A tryptophan on a surface loop is the most distinctive residue of this site, which also takes in the faces of neighbouring helices. The target is the damage-inducible protein DinB from Ignavibacteriales, possibly a single domain of it, and the binder is an 82-residue minibinder.

Target sequence: MKEHFINLFEYNDWANRKIFYVLRDAAQSPKKILDILSHIILSQETWLGRVKGDYTNSFWENVELSDLEKRSEINSKDWLLILSDLEEKDLDKKYTYHNTKGARFETSLKDIITHLINHSSYHRAQINLLLRQNNVEPAITDYIYYTRR

Starting design: SKRPPTSAERQAAIEGLLDLFEEQPDESGQMFRNIAGDQVDPAAIAAAEAATDPAERRRLYRRLLEHVSYEDLEFMLFPMGQ

In silico complex, binder last:
Amino acid sequence: MKEHFINLFEYNDWANRKIFYVLRDAAQSPKKILDILSHIILSQETWLGRVKGDYTNSFWENVELSDLEKRSEINSKDWLLILSDLEEKDLDKKYTYHNTKGARFETSLKDIITHLINHSSYHRAQINLLLRQNNVEPAITDYIYYTRR
Amino acid sequence: SKRPPTSAERQAAIEGLLDLFEEQPDESGQMFRNIAGDQVDPAAIAAAEAATDPAERRRLYRRLLEHVSYEDLEFMLFPMGQ
């Protein structure tokens, strides 16, 4: 089970790198595309902070493409380090976090990782739609293509 | 659609965002500042964020959203999908 989640996060990193490449290659970063890409990376950072017990609930931020790419690289490395150090039972460990209304939530590590993979895939599809609307060739980010590389 | 929104479509977008802001105030507030904050008075944003009464907070955000372009109203609903 642990190896499966490591593979899914490596996929997620690969797919995010595809988006960064397309934006660098096109030499343009339309604001709405960068806003969604920032949201992907900041969500991954916030959830990592929740797992580490030190978070700020930051989900949206104006970040320049090159800085965002560096943050994405650091975040993926940190996630993969945590995953590599886990035991199988740690996937069921629940993490507590709060919203600003004081509502308390508990979520297992395996559900946190599953959420991040699904959340990022959802938003990458939105980015690809916006890329087409801006006459940029979309990134190929489907998981099945990752398995064929 | 690329046509201009009807008044009903604009109002539906505003109501949808108000519901979202009530349920996810931190994330939605950050999104609003980031995407539409330059279309409204910063002091008005701060007042909406500081309001503790739900009805007052909803009223203040409605006032803000009335100044936001339909393109950005629609966009904010798009990325806050499930």

Every structure and every change in binding described here comes from computer prediction, with nothing measured at the bench.

At the start, the binder's Gln30, Met31, Asn34 and Ile35, all on helix 2, gather around that tryptophan, the target's Trp60. The loop before helix 2 reaches the target's His39, Thr100 and Lys101, while helix 5 lies against its Lys32, Ile36, Tyr122 and Gln126. Each round edits the working design, the best so far, and is compared with it.

## Round 1: E27D+Q30Y

The binder's Glu27, in the loop, rests against the target's His39. Its Gln30 hydrogen-bonds to the backbone of the target's Asn57, Phe59 and Trp60, and lies against Ser58 and Trp60. Changing both is predicted to impair binding, and the variant cannot be placed with confidence. Aspartate shortens the reach of one side chain and tyrosine replaces the other's amide with a bulky ring, so either could be responsible.

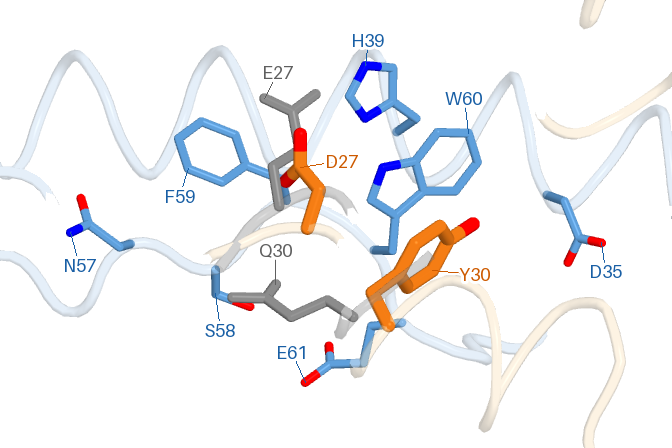
E27D+Q30Y laid onto the earlier pose near the target's His39, Asn57, Phe59 and Trp60, with old side chains in gray, new ones in orange and target residues in blue. Here and below, any dashes link polar atoms that lie close in one sampled model; the description keeps to bonds found in a majority of the models.

## Round 2: G81R

Gly81, in the binder's tail, has no lasting contact with the target. With arginine there, predicted affinity decreases. No reliable pose emerges and no lost contact explains the result, though the tail may need glycine's small size or flexibility.

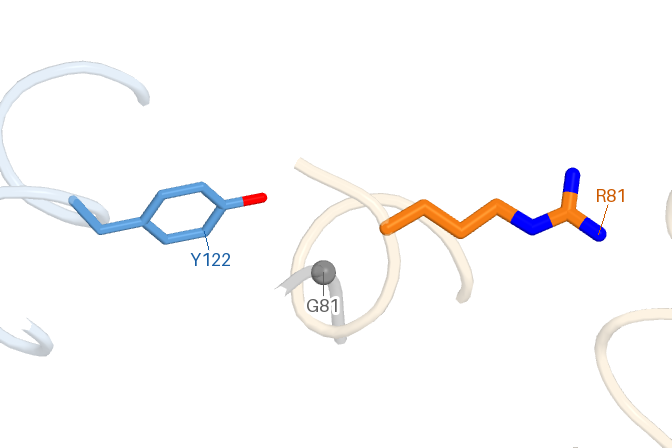
G81R laid onto the earlier pose, beside the target's Tyr122.

## Round 3: Q30L

This edit changes only the binder's Gln30, the residue bonded to the backbone of the Trp60 loop. The leucine variant is expected to be a weaker binder, and its placement is uncertain. Leucine is of similar size but has no polar side-chain atoms, which suggests that the amide's hydrogen bonds matter more than simply filling the space.

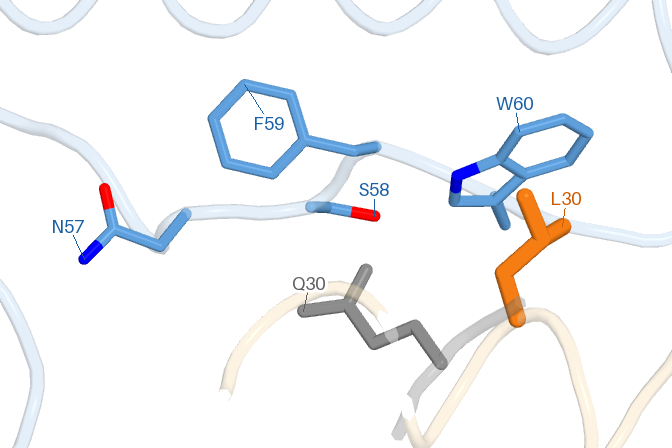
Q30L laid onto the earlier pose, with the target's Asn57, Ser58, Phe59 and Trp60.

## Round 4: S28A

Ser28, on the binder's helix 2, makes no steady contact with the target. Alanine leaves predicted binding essentially unchanged. It stays clear of the target too, so the hydroxyl seems dispensable. The binder's Asp26 picks up a hydrogen bond to the target's Asn57 without evident benefit, and the edit is not kept.

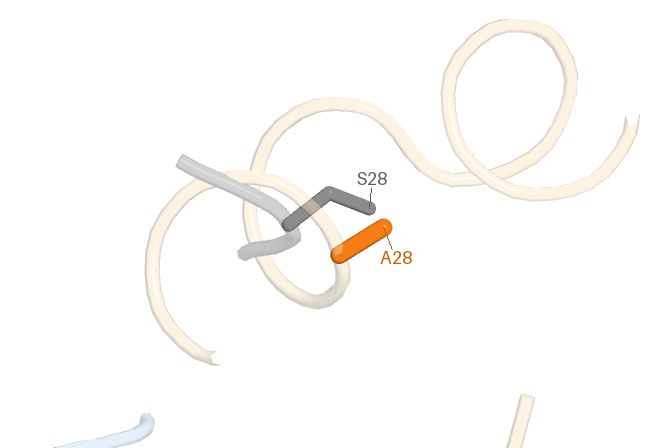
S28A, with no target residue close enough to draw.

## Round 5: E23R+Q82N

Neither Glu23 on helix 1 nor Gln82 at the binder's C-terminus holds a contact with the target. The pair comes out behind in the prediction, with no dependable pose. One edit reverses a charge and the other shortens an amide side chain, but the contacts offer no explanation.

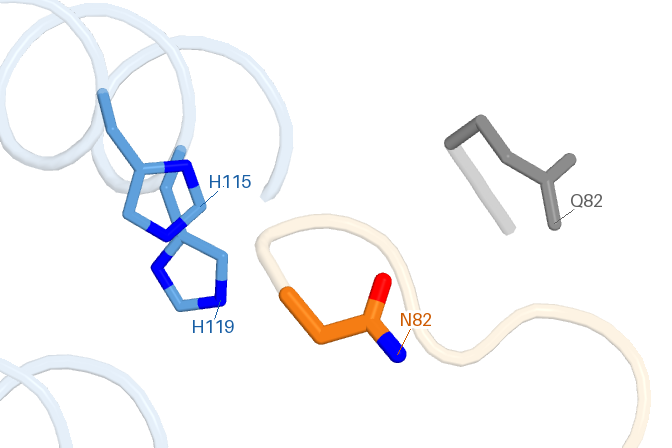
Q82N laid onto the earlier pose, near the target's His115 and His119.

## Round 6: E22H+E71P

The binder's Glu22, on helix 1, has no regular partner on the target, whereas Glu71 on helix 5 forms a salt bridge with the target's Lys32. These edits are expected to hurt, and the complex is not confidently modelled. Proline removes the bridging charge and may distort the helix, a plausible cause, although the histidine's share is unknown.

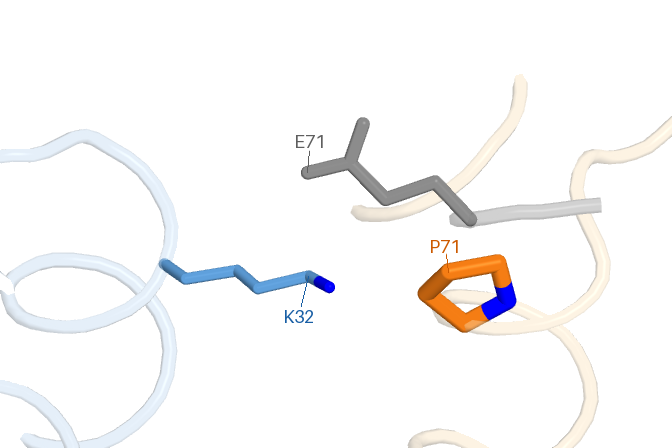
E71P and the target's Lys32.

## Round 7: P5A+P79V

Pro5, near the binder's N-terminus, has no steady target contact, and Pro79 on helix 5 only grazes the target's Gln126. Replacing both prolines is predicted to improve binding greatly, and this becomes the working design.

Ala5 still makes no contact. Val79, however, nestles against the target's Ile36 and Trp60, and its backbone hydrogen-bonds to Tyr122 and Gln126. The binder's Gly81 adds a backbone bond to Tyr122, while Asp72 loses its salt bridge to the target's Lys32. Valine offers a branched hydrophobic side chain and restores the backbone NH that proline lacks, perhaps letting the helix end settle. It is the likelier source of the gain, though the two edits are not separated.

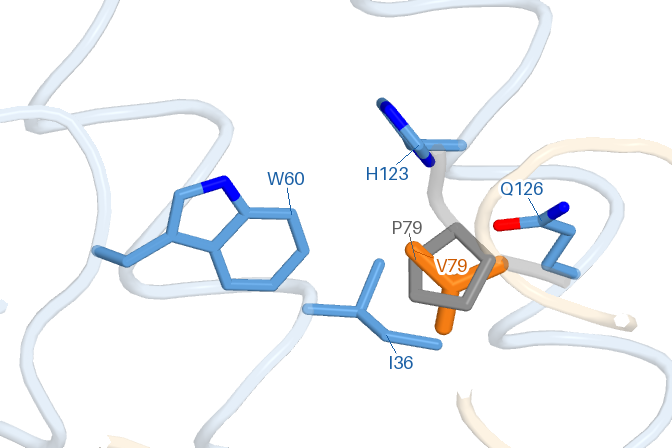
P79V among the target's Ile36, Trp60, His123 and Gln126.

## Round 8: Q30E+F78Y

In the new working design, Gln30 keeps its bonds to the backbone of the Trp60 loop. Phe78, on the binder's helix 5, lies against the target's Gln126, Leu129 and Leu130, with a backbone hydrogen bond to Gln126. Predicted affinity decreases sharply with these edits, and no trustworthy pose remains. Glutamate has glutamine's shape but cannot donate hydrogen bonds to backbone carbonyls, while tyrosine brings a hydroxyl toward leucines. Either could be costly.

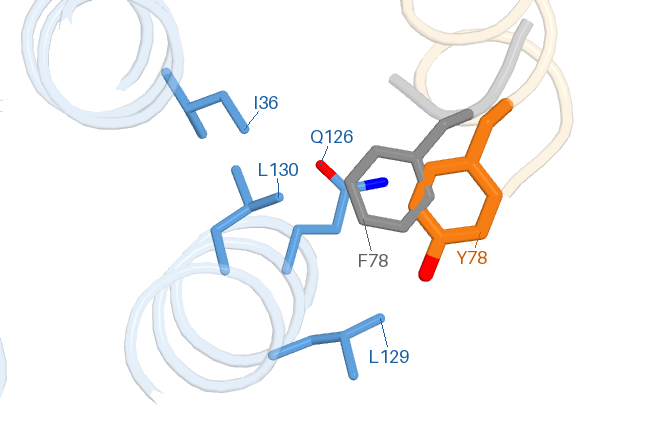
F78Y laid onto the earlier pose, with the target's Ile36, Gln126, Leu129 and Leu130.

## Round 9: P25I+D72F

The binder's Pro25 leans on the target's Lys101, and Asp72 on helix 5 now only brushes Lys32. The variant comes out far behind in the prediction. Phe72 finds the target's Asp35, an unpromising partner for an aromatic ring. Ile25 makes no steady contact, and the neighbouring Asp26 loses its hydrogen bonds and packing with the target's Thr100. Proline may hold this loop in shape, though both edits could contribute.

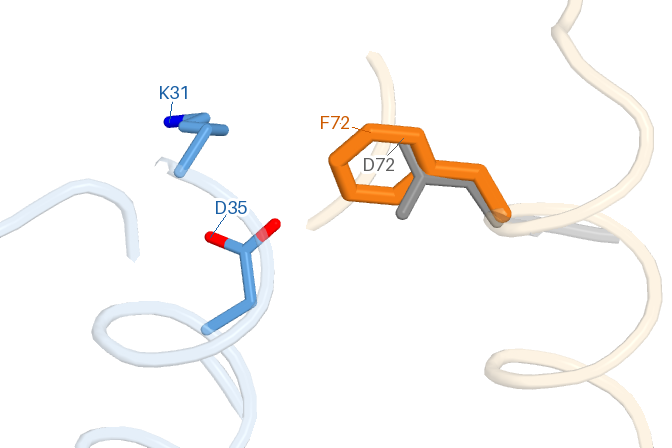
D72F near the target's Lys31 and Asp35, with the old binder laid onto the new pose.

## Round 10: Q30R+M31F

The binder's Gln30 and Met31 both lie against the target's Trp60, the glutamine also bonding to the loop backbone. This variant is expected to be a much weaker binder, and its position on the target is unresolved. Arginine can donate hydrogen bonds but is longer and charged, and phenylalanine is stiffer and broader than methionine. The fit around the tryptophan may be too close for one or both.

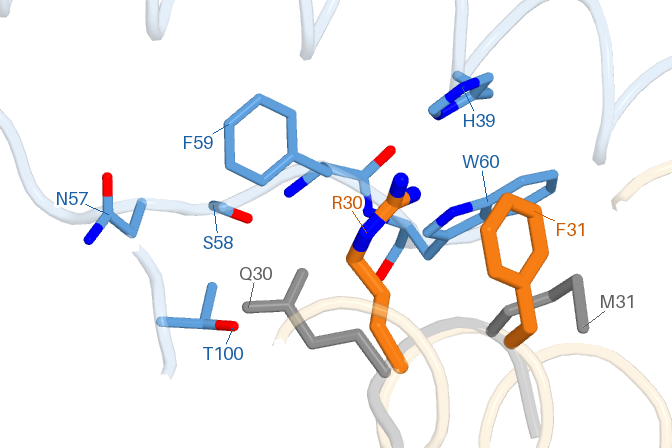
Q30R+M31F laid onto the earlier pose, near the target's Asn57, Ser58, Phe59 and Trp60.

## Round 11: E27L+R57K

The binder's Glu27 now touches the target's Phe59 and hydrogen-bonds to Trp60. Its Arg57, on helix 4, sits close to the target's Lys101, a like charge. The edits are predicted to impair binding severely, leaving no credible pose. Leucine cannot make the glutamate's side-chain hydrogen bonds, and lysine keeps the positive charge, so any repulsion probably persists. Their separate effects are unknown.

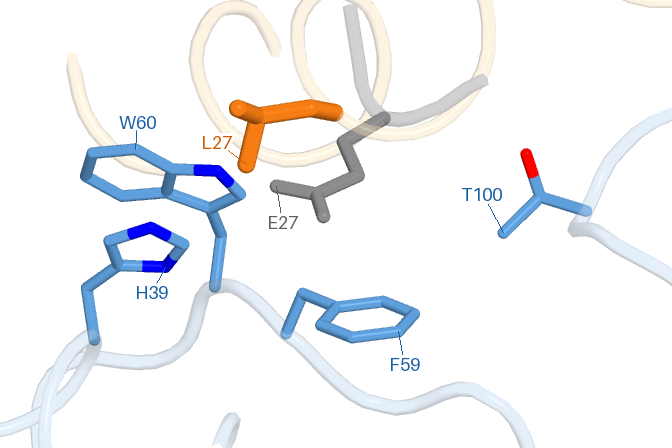
E27L laid onto the earlier pose, with the target's His39, Phe59, Trp60 and Thr100.

## Round 12: F78Y+V79P

The binder's Phe78 covers the target's Gln126, Leu129 and Leu130, while Val79 contacts Ile36 and Trp60 and bonds through its backbone to Tyr122 and Gln126. The pair is expected to hurt a great deal, and the prediction settles on no firm pose. Restoring proline presumably undoes the arrangement gained in round 7, but the tyrosine could also be at fault.

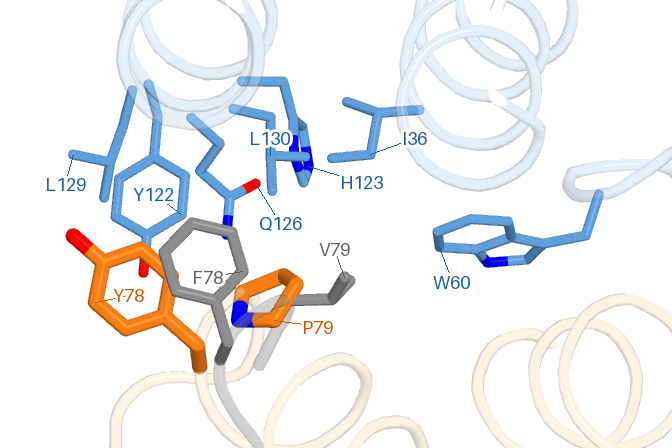
F78Y+V79P among the target's Ile36, Trp60, Tyr122, Gln126, Leu129 and Leu130.

## Round 13: F78Y

Here the binder's Phe78, lying on the target's Gln126 and the two leucines, changes alone. Predicted affinity decreases steeply, again without a reliable pose. One added hydroxyl is enough, probably because this largely nonpolar patch offers it neither room nor a partner. Tyrosine could thus account for the losses in rounds 8 and 12, which say little about their other edits.

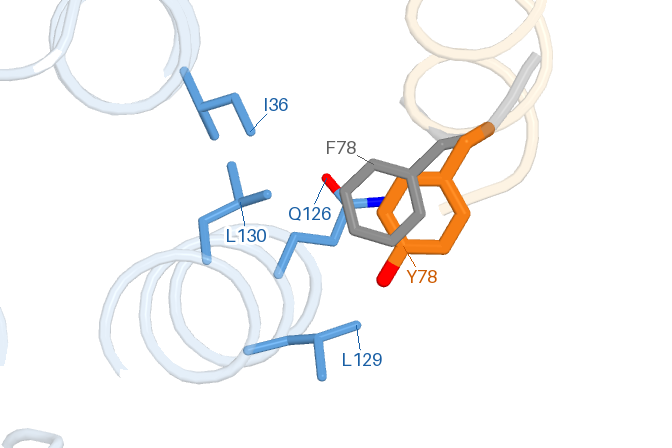
F78Y on its own, laid onto the earlier pose beside the target's Ile36, Gln126, Leu129 and Leu130.

## Round 14: E27F+F78Q

The binder's Glu27 contacts the target's Phe59 and Trp60, and its Phe78 occupies the patch by Leu129 and Leu130. In the prediction, the variant comes out well behind.

The binder shifts on the target. Phe27 lies against Trp60, but Gln78 leaves the leucines and only skims His39, Tyr122 and His123. The binder's Asp26 lets go of the target's Thr100. New contacts from the binder's Leu20, Asn34 and Asp72 to the target's Lys101, Asn62 and Lys32, respectively, do not compensate. This fits a need for a nonpolar side chain at position 78, although Phe27 may also drive the shift.

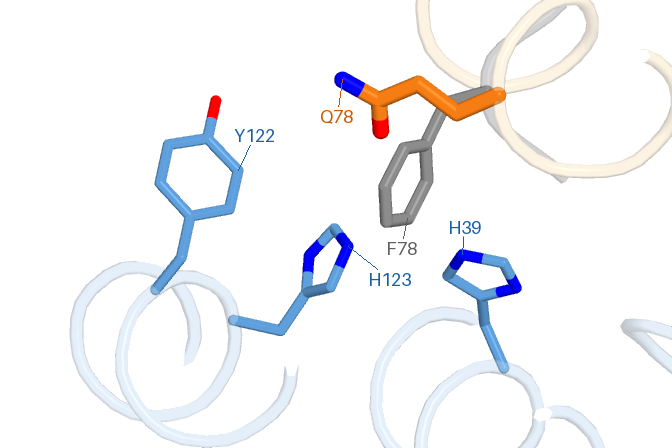
F78Q near the target's His39, Tyr122 and His123, with the old binder laid onto the new pose.

## Round 15: N34V

Asn34, on the binder's helix 2, hydrogen-bonds to the target's Asp35 and the backbone of Asn62, and lies against Trp60 and Glu61. Its own backbone bonds to the target's Lys31. Valine is predicted to improve binding, and the variant becomes the working design.

Val34 keeps the bond to Lys31 and fits against Asp35, Trp60 and Glu61, giving up both side-chain hydrogen bonds. Those bonds may have been worth little in competition with water, so that a compact nonpolar group beside the tryptophan serves better.

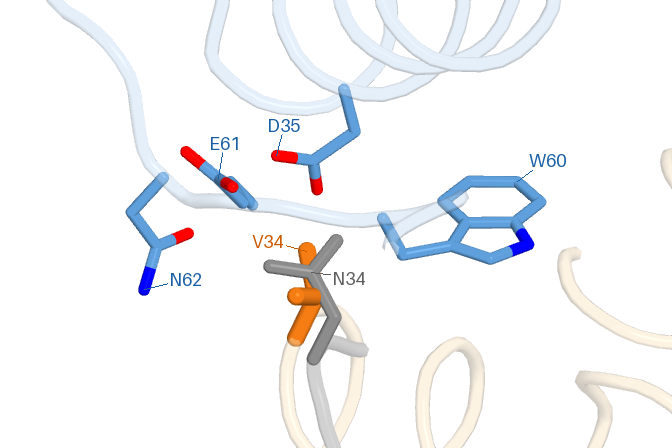
N34V with the target's Asp35, Trp60, Glu61 and Asn62.

## Round 16: E27M+V34M

The binder's Glu27 rests on the target's Phe59, and Val34 sits against Asp35, Trp60 and Glu61. With two methionines, the design is expected to be a weaker binder. Met27 still touches Phe59, and Met34 keeps valine's contacts while also reaching Asn62, so the contacts do not explain the loss. The cost may lie in ordering long, flexible side chains or in removing the glutamate's charge.

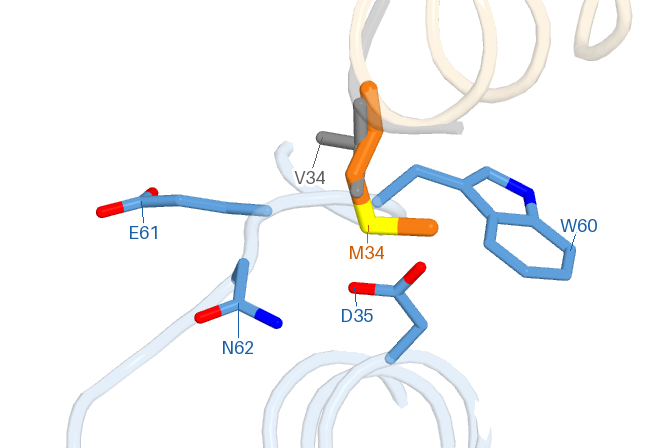
V34M with the target's Asp35, Trp60, Glu61 and Asn62.

## What the target wants

The best design overall is that of round 15, carrying P5A+N34V+P79V. Its interface is modelled with confidence, and it is predicted to bind much better than the starting design.

Final design: SKRPATSAERQAAIEGLLDLFEEQPDESGQMFRVIAGDQVDPAAIAAAEAATDPAERRRLYRRLLEHVSYEDLEFMLFVMGQ

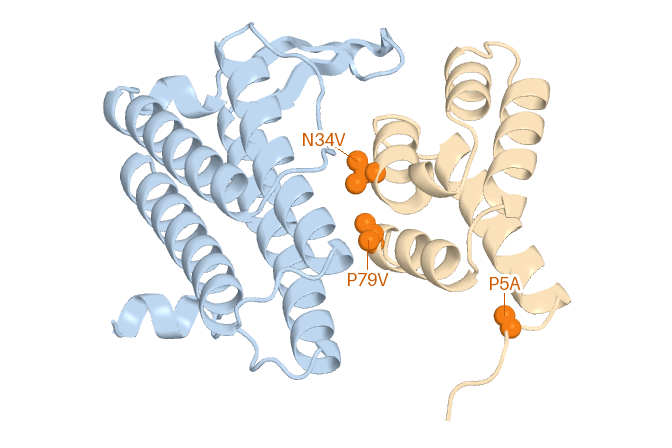
The whole final complex, with the target in pale blue, the binder in pale orange and the side chains that differ from the start as orange spheres.

The predictions favor a binder that surrounds the target's Trp60 with modestly sized nonpolar side chains, here Met31, Val34 and Val79, the last also reaching Ile36. Beside them they favor glutamine at position 30, whose amide bonds to the target's loop backbone. Every variant replacing it falls behind, though only leucine is tested alone.

On helix 5, they favor phenylalanine at position 78 against the target's Gln126 and Leu129, with Phe75 on Lys32 and Ile36 and Glu71 paired with Lys32. The binder's tail does best with Gly81, whose backbone bonds to the target's Tyr122. The binder's Pro25, Asp26 and Glu27 hold the target's Lys101, Asn99, Thr100 and Phe59 and seem worth keeping, although the evidence at positions 25 and 27 comes from paired edits and Asp26 is never changed.

The clearest things to avoid are a polar group at position 78, loss of the amide at 30 and arginine at 81. With less certainty, the predictions also disfavor proline at 71 or 79 and larger side chains at 31 or 34.